Designing a minibinder against a Penicillium HPt domain-containing protein

Target sequence: MANEQFESRIKRNFDIVIFSQLLGTDHEENRLNSYLTLYAHISNASQAIDEMKGALCNNDICQLRSLCDDLRHTSKALGMYRISESCEDILIKSTKMDQKNTLRDNEGDAGGLHIDVALAGLEANLASVRATVDTFYAEIWLNSQWDLGD

Starting binder sequence: SEKKLSKKLQKAADEVAKIAKKARKSDPNDAEGWKKLFNELKKLQKKLKKLLKKVKDKILKNKYKALLRLIGELLWKVAKKLEKAQERARKAQ

This is the structural model for those sequences.
């Protein structure tokens, strides 16, 4: 059956125990509660990443860290561990920039480049989560009472 | 209040689920039935867009947006069924 391949895709993006608990909140006949919860978070994460990019452009490290920490916490709560790990990486890198009164020479550019790369990694992890969730709910549409045929 | 808006979202989600059930049980050739389901979804979409403007909580706002996206997907599927039912009706003449 497709459950093992499906489970493997989920495990790459989610703590499977937390994901299963979220599915357990659904009504017997539909997955709307889990659907709304996951997609609301994906939208929130996308918005947070855009704001983090803006904060980085404005050299607003406090705002960057605040947005990142909130996203880390809420993503971990939903079992999106790769997103949470990406946020932790950004927090570590931003701490090093914030701790030093580093001149805006090559070191400043290199530090900003490290956070830009980390933000790209975070975006990639969010895209992977979105793709996995899209596939999961597309299969529900095909194999459930939501599938209209053809 | 945000509690009221959350309850209205839940009611709308339940209604979406009911419309989807009706669509699954629909006669593929019943163009009028598909049109009625499309209109029901459009009414719900309009109601949710108005309510969304009142939502202040970021998480609840994104739940509204997620349901609106689902409604958009259902609208597209129902529109395709309606189009096919109309085509079948023309060919039967």
């Amino acid at each position: 059956m497709a459950n093992e391949q499906f489970e493997s895709r989920i495990k790459r993006n989610f703590d499977i125990v937390i994901f299963s608990q979220l599915l357990g909140t659904d009504h017997e006949e539909n997955r709307l509660n889990s659907y709304l919860t996951l997609y609301a978070h994906i939208s929130n994460a996308s918005q947070a990443i855009d704001e983090m990019k803006g904060a980085l452009c404005n050299n607003d490290i406090c705002q960057l860290r605040s947005l990142c920490d909130d996203l880390r916490h809420t993503s971990k709560a939903l079992g999106m561990y790769r997103i949470s790990e990406s946020c932790e990486d950004i927090l570590i890198k931003s701490t090093k920039m914030d701790q030093k009164n580093t001149l805006r020479d090559n070191e400043g550019d290199a530090g900003g480049l490290h956070i830009d790369v980390a933000l790209a990694g975070l975006e990639a992890n969010l895209a992977s989560v979105r793709a996995t969730v899209d596939t999961f709910y597309a299969e529900i549409w095909l194999n459930s009472q939501w599938d209209l045929g053809d | 209040s945000e509690k009221k808006l959350s309850k209205k979202l839940q009611k709308a989600a339940d209604e979406v689920a009911k419309i989807a059930k009706k669509a699954r049980k629909s006669d593929p050739n019943d163009a009028e039935g598909w049109k009625k389901l499309f209109n029901e979804l459009k009414k719900l979409q309009k109601k949710l867009k108005k309510l969304l403007k009142k939502v202040k909580d970021k998480i609840l706002k994104n739940k509204y947006k997620a349901l609106l996206r689902l409604i958009g997907e259902l609208l597209w599927k129902v529109a395709k069924k309606l189009e096919k039912a109309q085509e079948r009706a023309r060919k039967a003449q």

Every structure and every effect on binding described here is a computational prediction, not a measurement.

1. Problem: The starting binder is the first template, and this design edits Val16 to Ile and Arg24 to Tyr. Val16 has no steady target contact, while Arg24 rests against target Gln145. What happens? Solution: Predicted affinity falls, and no reliable bound arrangement emerges. A rigid aromatic ring may suit the polar glutamine less well than flexible arginine does, though either edit could be responsible.

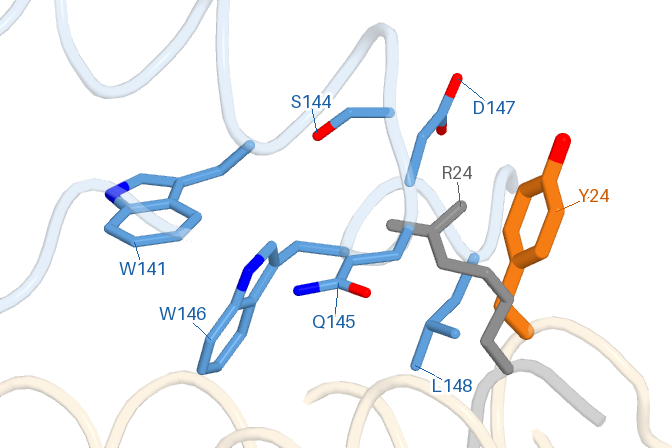
Arg24 to Tyr near target Gln145 and Trp146, with the old side chain gray, the new one orange and target residues blue. Only one of the repeated predictions is pictured each time, with dashes for its possible hydrogen bonds; the description keeps to bonds found in a majority of the models.

2. Problem: Ala66 grazes target Tyr35, Leu36, Tyr39 and Ala40, and Arg69 sits near the like charge of target Arg130. How do Ala66 to Lys and Arg69 to Tyr fare together? Solution: The design is expected to be a much weaker binder, and its placement is uncertain. Pushing a long, charged lysine into a largely hydrophobic patch may outweigh any relief of repulsion.

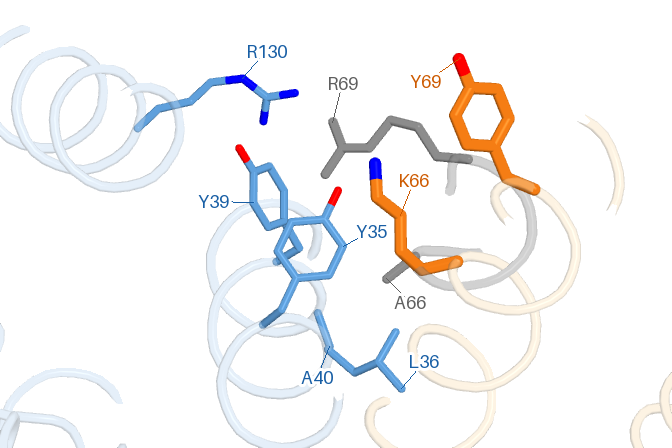
Ala66 to Lys and Arg69 to Tyr, with target Tyr35, Leu36, Tyr39, Ala40 and Arg130.

3. Problem: Arg24 leans on target Gln145, and Leu70 lies against target Tyr35 and Trp141. What follows from Arg24 to Asp with Leu70 to Met? Solution: The modelled interface deteriorates sharply, leaving no dependable pose. Aspartate shortens the reach and reverses the charge, while methionine changes the shape offered to the aromatic rings. Either might account for the loss.

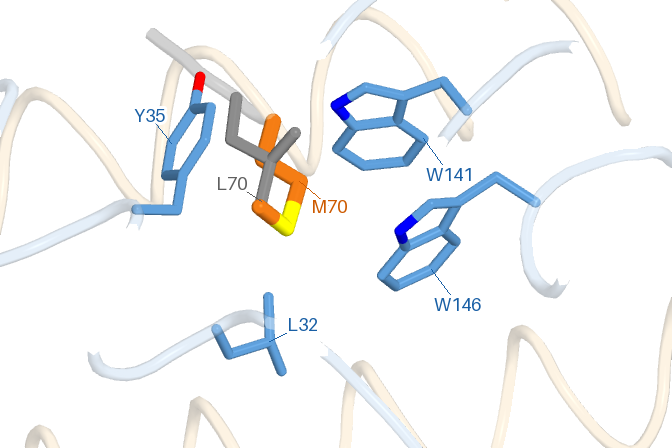
Leu70 to Met, with target Leu32, Tyr35, Trp141 and Trp146.

4. Problem: Ala13, on the binder's first helix, only brushes target Leu32 and Leu36. What does Ala13 to Gln do? Solution: Predicted affinity rises, and this design becomes the template. Gln13 now packs against Leu36. Its methylene groups probably bridge a gap that alanine leaves open, while the amide can stay near water.

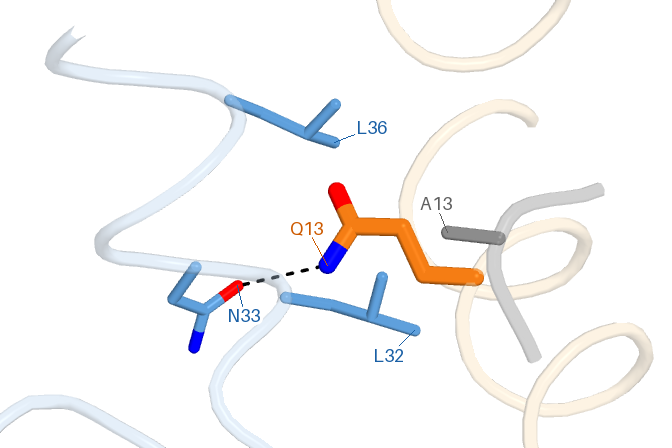
Ala13 to Gln, with target Leu32, Asn33 and Leu36.

5. Problem: Gln10 just reaches target Asn33, and Lys77 hydrogen-bonds to the backbone of target Trp146. What is the effect of Gln10 to Met plus Lys77 to Glu? Solution: The pair is predicted to weaken binding greatly, and the binder cannot be placed with confidence. Glutamate cannot donate lysine's hydrogen bond and brings negative charge toward target Asp147, a plausible cause, although the edits are not tested separately.

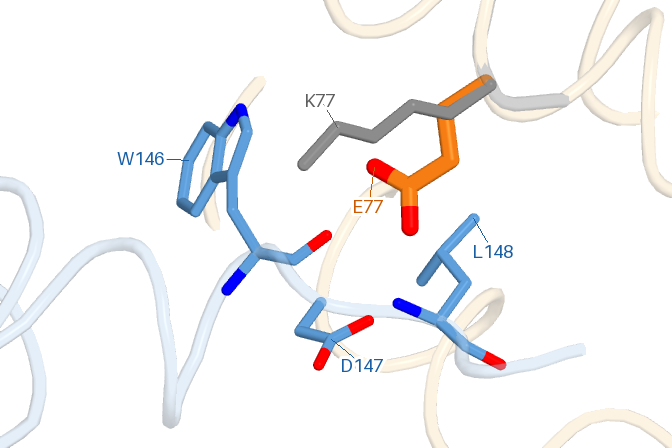
Lys77 to Glu, overlaid on the template's pose, with target Trp146, Asp147 and Leu148.

6. Problem: Lys58, on the binder's third helix, makes only glancing contact with target Asn44, Gln47 and Glu51. How does Lys58 to Glu compare? Solution: It is far inferior by the score, with no trustworthy complex. Charges act beyond direct contact, so the lysine may supply an attraction to Glu51 that glutamate turns into repulsion.

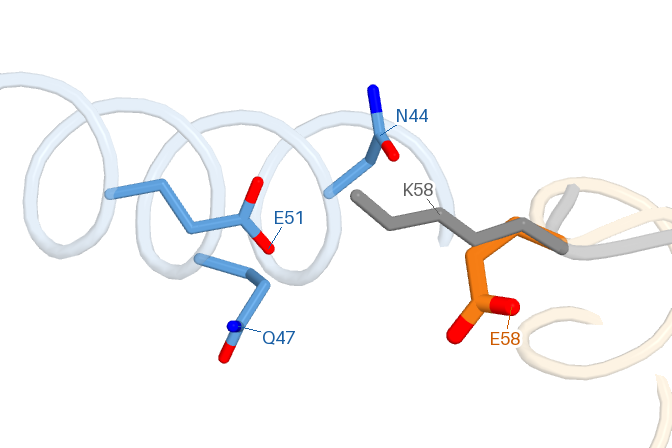
Lys58 to Glu, with target Asn44, Gln47 and Glu51.

7. Problem: Lys58 skims the same three target residues, and Lys84 lightly touches target Asp150. What comes of Lys58 to Val and Lys84 to Met? Solution: Predicted affinity falls steeply, and the binding mode is unresolved. Both edits remove a positive charge near an acidic target residue. With design 6, this suggests that lysine itself is useful at 58, though the edit at 84 may contribute.

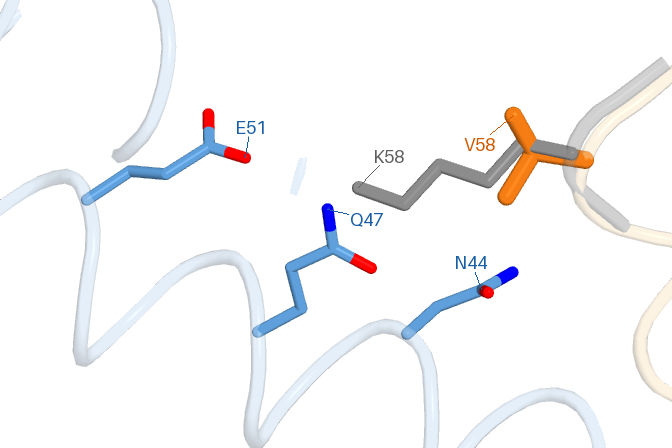
Lys58 to Val, with target Asn44, Gln47 and Glu51.

8. Problem: Gln13 packs against target Leu36. How does the template respond to Gln13 to Arg? Solution: The design is expected to be a far weaker binder and has no convincing pose. Alanine and glutamine are both accommodated here, so arginine may be too long, or its charge too costly beside the target's leucines.

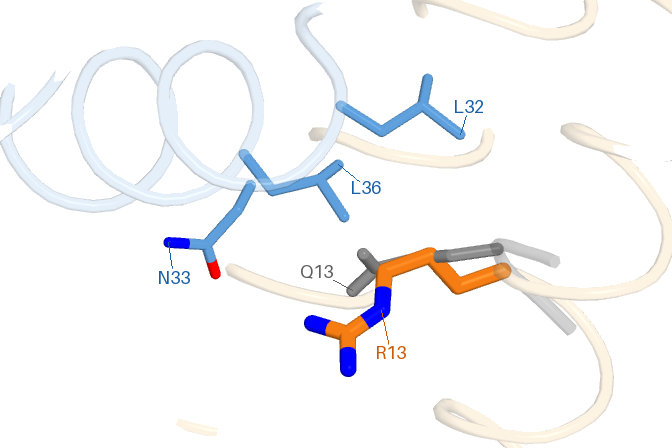
Gln13 to Arg, with target Leu32, Asn33 and Leu36.

9. Problem: Ala66 is in loose contact with target Tyr35, Leu36 and Tyr39. What does Ala66 to Val change? Solution: The modelled interface improves, and the edit joins the template. Val66 sits snugly against all three, probably filling hydrophobic space without the length or charge of the lysine in design 2. Nearby, binder Lys63 gains contact with target Thr37 and binder Arg69 hydrogen-bonds to Tyr35, while binder Leu67 leaves Leu36.

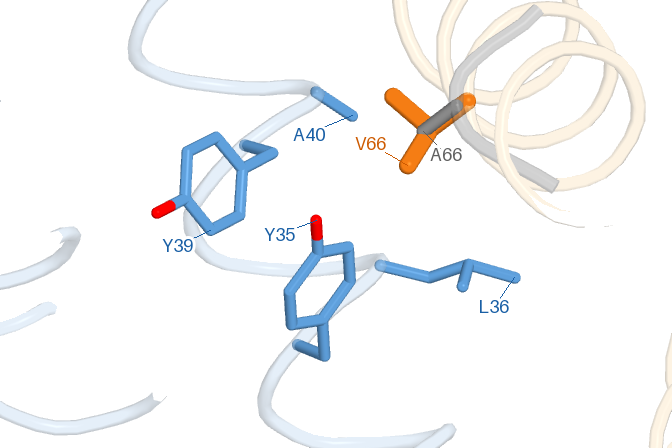
Ala66 to Val, with target Tyr35, Leu36, Tyr39 and Ala40.

10. Problem: Lys63 lies across target Leu36, Thr37 and Ala40. What is the result of Lys63 to Asn? Solution: The edit is predicted to weaken binding severely, and the docking becomes unreliable. Lysine probably serves here through its long hydrocarbon stem, which covers a surface that the shorter asparagine cannot.

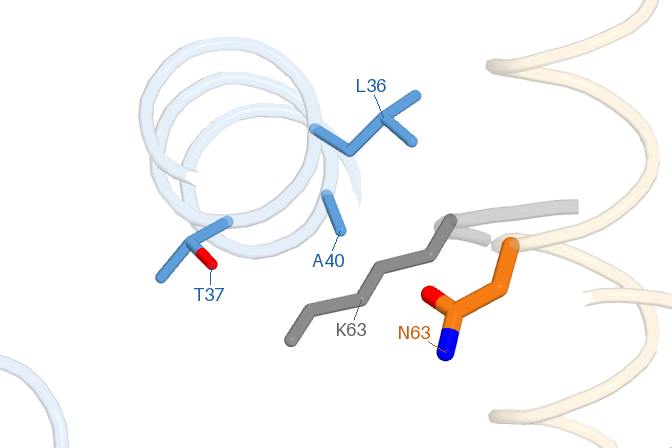
Lys63 to Asn, with target Leu36, Thr37 and Ala40.

11. Problem: Leu5 has no lasting target contact, and Ile59 rests on target Asn44. How do Leu5 to Phe and Ile59 to Met perform? Solution: The design is superior by the score, and both edits are carried forward. Met59 spreads over target Thr37, Ala40 and His41, Phe5 remains off the interface, and binder Leu70 loses contact with target Trp146. Methionine's flexible reach is a plausible explanation, but an indirect effect of Phe5 cannot be excluded.

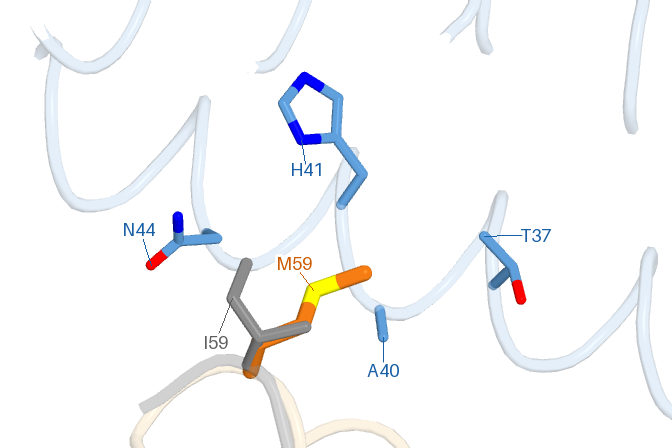
Ile59 to Met, with target Thr37, Ala40, His41 and Asn44.

12. Problem: Met59 covers target Thr37, Ala40 and His41, and Leu70 meets target Tyr35. What happens with Met59 to Glu and Leu70 to Val? Solution: Predicted affinity falls a long way. Glu59 holds no steady contact, whereas Val70 keeps Tyr35 and adds target Leu32. The lost packing suggests that a carboxylate at 59 prefers water to this surface, though the smaller residue at 70 may also carry a cost.

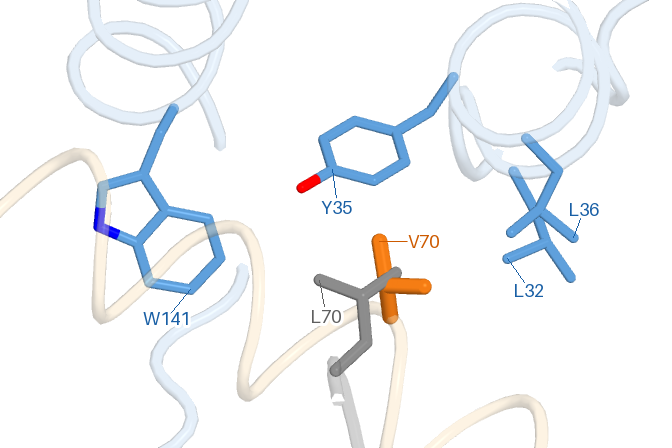
Leu70 to Val, with target Leu32, Tyr35, Leu36 and Trp141.

13. Problem: Glu73 makes no consistent contact with the target. Does Glu73 to Asp alter anything? Solution: Predicted affinity is essentially unchanged, and the template keeps Glu73. Asp73 just grazes target Trp146. The edit preserves the charge and has no packing to disrupt, which probably explains the tolerance.

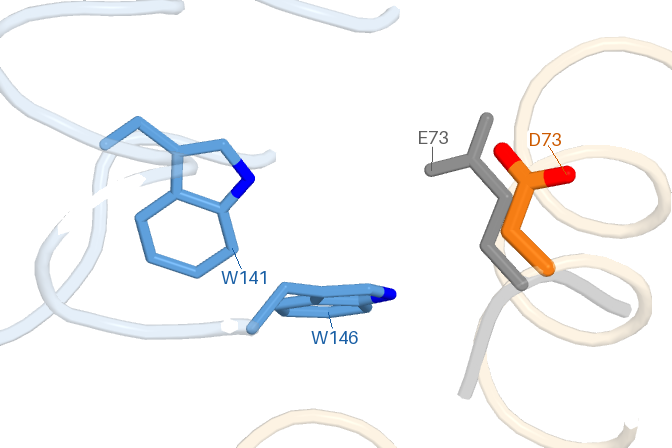
Glu73 to Asp, with target Trp141 and Trp146.

14. Problem: Lys77 hydrogen-bonds to the backbone of target Trp146, and Val78 brushes target Leu148. What do Lys77 to Phe and Val78 to Tyr yield? Solution: The design is expected to be a much weaker binder, with no well-defined placement. Like the glutamate in design 5, phenylalanine cannot make lysine's hydrogen bond. Two new rings might also crowd the site, so the cause remains open.

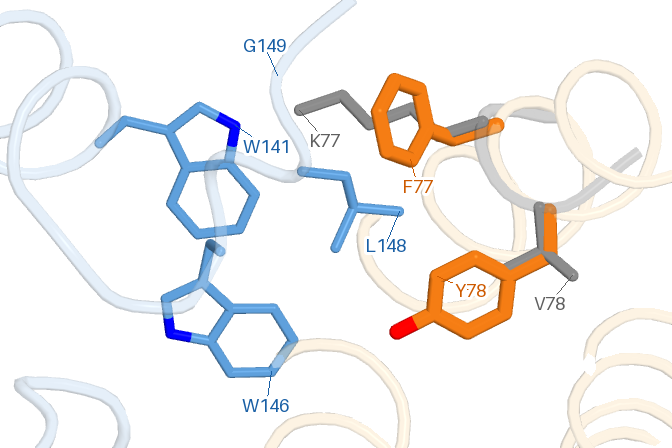
Lys77 to Phe and Val78 to Tyr, overlaid on the template's pose, with target Trp141, Trp146, Leu148 and Gly149.

15. Problem: Ala17 lightly contacts target Asn30 and Leu32, and Asn62 sits against target Ala40. How do Ala17 to Leu and Asn62 to Leu turn out? Solution: Together they are predicted to strengthen binding, and both enter the template. Leu17 nestles among target Asn30, Leu32, Trp141 and Trp146, while Leu62 covers Ala40 and target Asn44. Binder Lys58 and Met59 also engage Asn44, and binder Gln13 reaches Leu32. Added nonpolar burial, from either leucine or both, seems to outweigh the losses: a salt bridge from binder Lys21 to target Glu29, and the packing of Met59 on target Thr37 and binder Lys63 on Ala40.

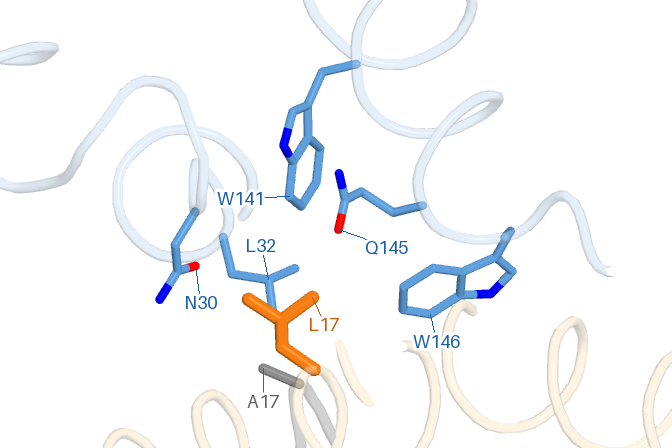
Ala17 to Leu, with target Asn30, Leu32, Trp141 and Trp146.

16. Problem: Leu62 packs against target Ala40 and Asn44, and Lys63 against target Leu36 and Thr37. What follows from Leu62 to Met with Lys63 to Val? Solution: The modelled interface deteriorates. Met62 adds target Ser43, and Val63 trades Thr37 for Ala40. Binder Met59 and Leu67 pick up Thr37 and Leu36 respectively, but binder Leu9 loses Leu36, and both Met59 and binder Lys58 let go of Asn44. The contacts give no clear explanation, though shortening position 63 is again a suspect.

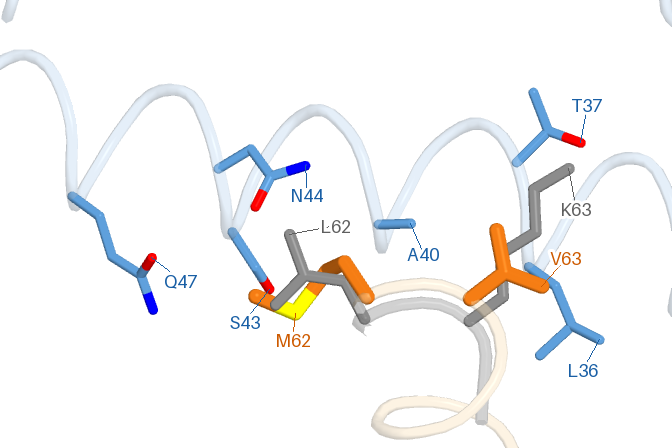
Leu62 to Met and Lys63 to Val, with target Leu36, Thr37, Ala40, Ser43 and Asn44.

17. Problem: Arg24 rests on target Gln145 and hydrogen-bonds to its side chain and backbone, while Met59 spans target Ala40, His41 and Asn44. What is the effect of Arg24 to Lys and Met59 to Leu? Solution: The design is inferior by the score. Lys24 bonds instead to the backbone of target Ser144, and Leu59 retains only Asn44. Binder Lys77 regains its bond to target Trp146, but binder Leu17, Leu70 and Leu74 lose contact with target Trp146, Leu142 and Leu148 respectively. Arginine's multiple donors and methionine's reach may both matter.

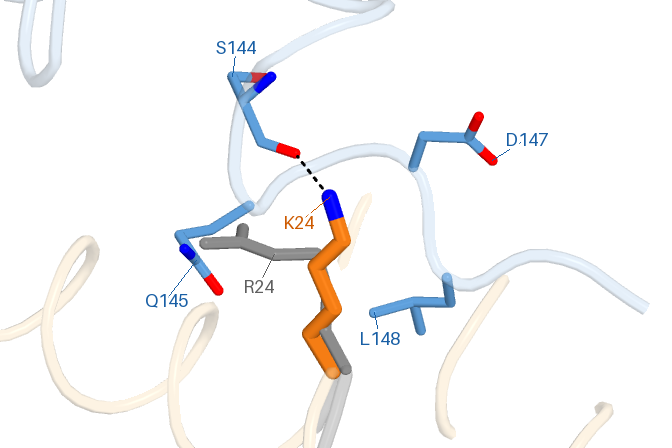
Arg24 to Lys, with target Ser144, Gln145, Asp147 and Leu148.

18. Problem: Glu73 now skims target Leu142 and Trp146. How does Glu73 to Lys fare? Solution: Predicted affinity falls. Lys73 finds no steady partner, binder Leu17 and Leu70 lose target Trp141 and Leu142 respectively, and binder Arg24 loses its bond to the side chain of target Gln145. Since aspartate is tolerated, negative charge may help indirectly, perhaps by balancing the binder's neighboring Arg69 and Lys77.

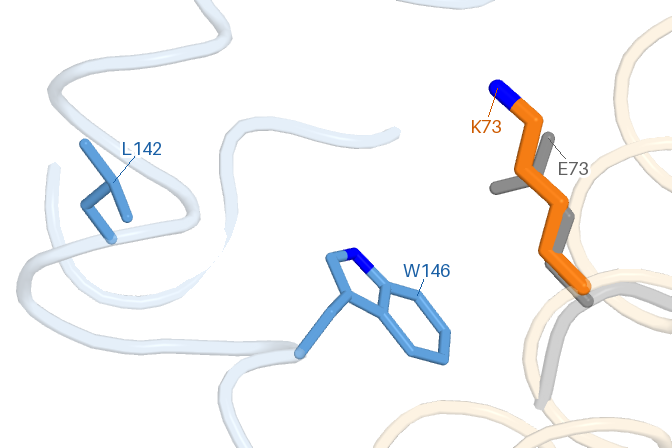
Glu73 to Lys, with target Leu142 and Trp146.

The best overall is design 15, which carries Leu5 to Phe, Ala13 to Gln, Ala17 to Leu, Ile59 to Met, Asn62 to Leu and Ala66 to Val. It has a confidently modelled interface and is expected to be a far stronger binder than the start.

Final binder sequence: SEKKFSKKLQKAQDEVLKIAKKARKSDPNDAEGWKKLFNELKKLQKKLKKLLKKVKDKMLKLKYKVLLRLIGELLWKVAKKLEKAQERARKAQ

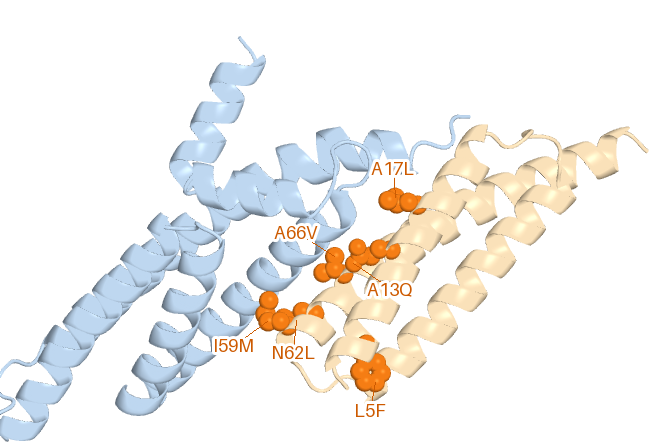
The whole final complex, with the target pale blue, the binder pale orange and side chains that differ from the start as orange spheres.

The predictions favor a binder whose first and third helices cover two target surfaces. Along the helix from target Leu32 to Asn44, they favor a medium-length neutral residue at binder position 13, compact valine at 66 and lysine's long stem at 63. Flexible methionine at 59 and leucine at 62 extend that cover, though each arrives with a second edit. Lysine at 58 supplies a hydrogen bond and positive charge.

Around target Trp141 to Leu148, the favored design places binder leucines at 17, 70 and 74. Arginine at 24 bonds to target Gln145, and lysines at 77 and 81 lie against target Leu148. An acidic residue is preferred to lysine at 73.

On single-edit evidence, the predictions disfavor arginine at 13, glutamate at 58, asparagine at 63 and lysine at 73. Paired edits also caution against charge at 59 or 66 and against replacing binder Arg24, Leu70 or Lys77.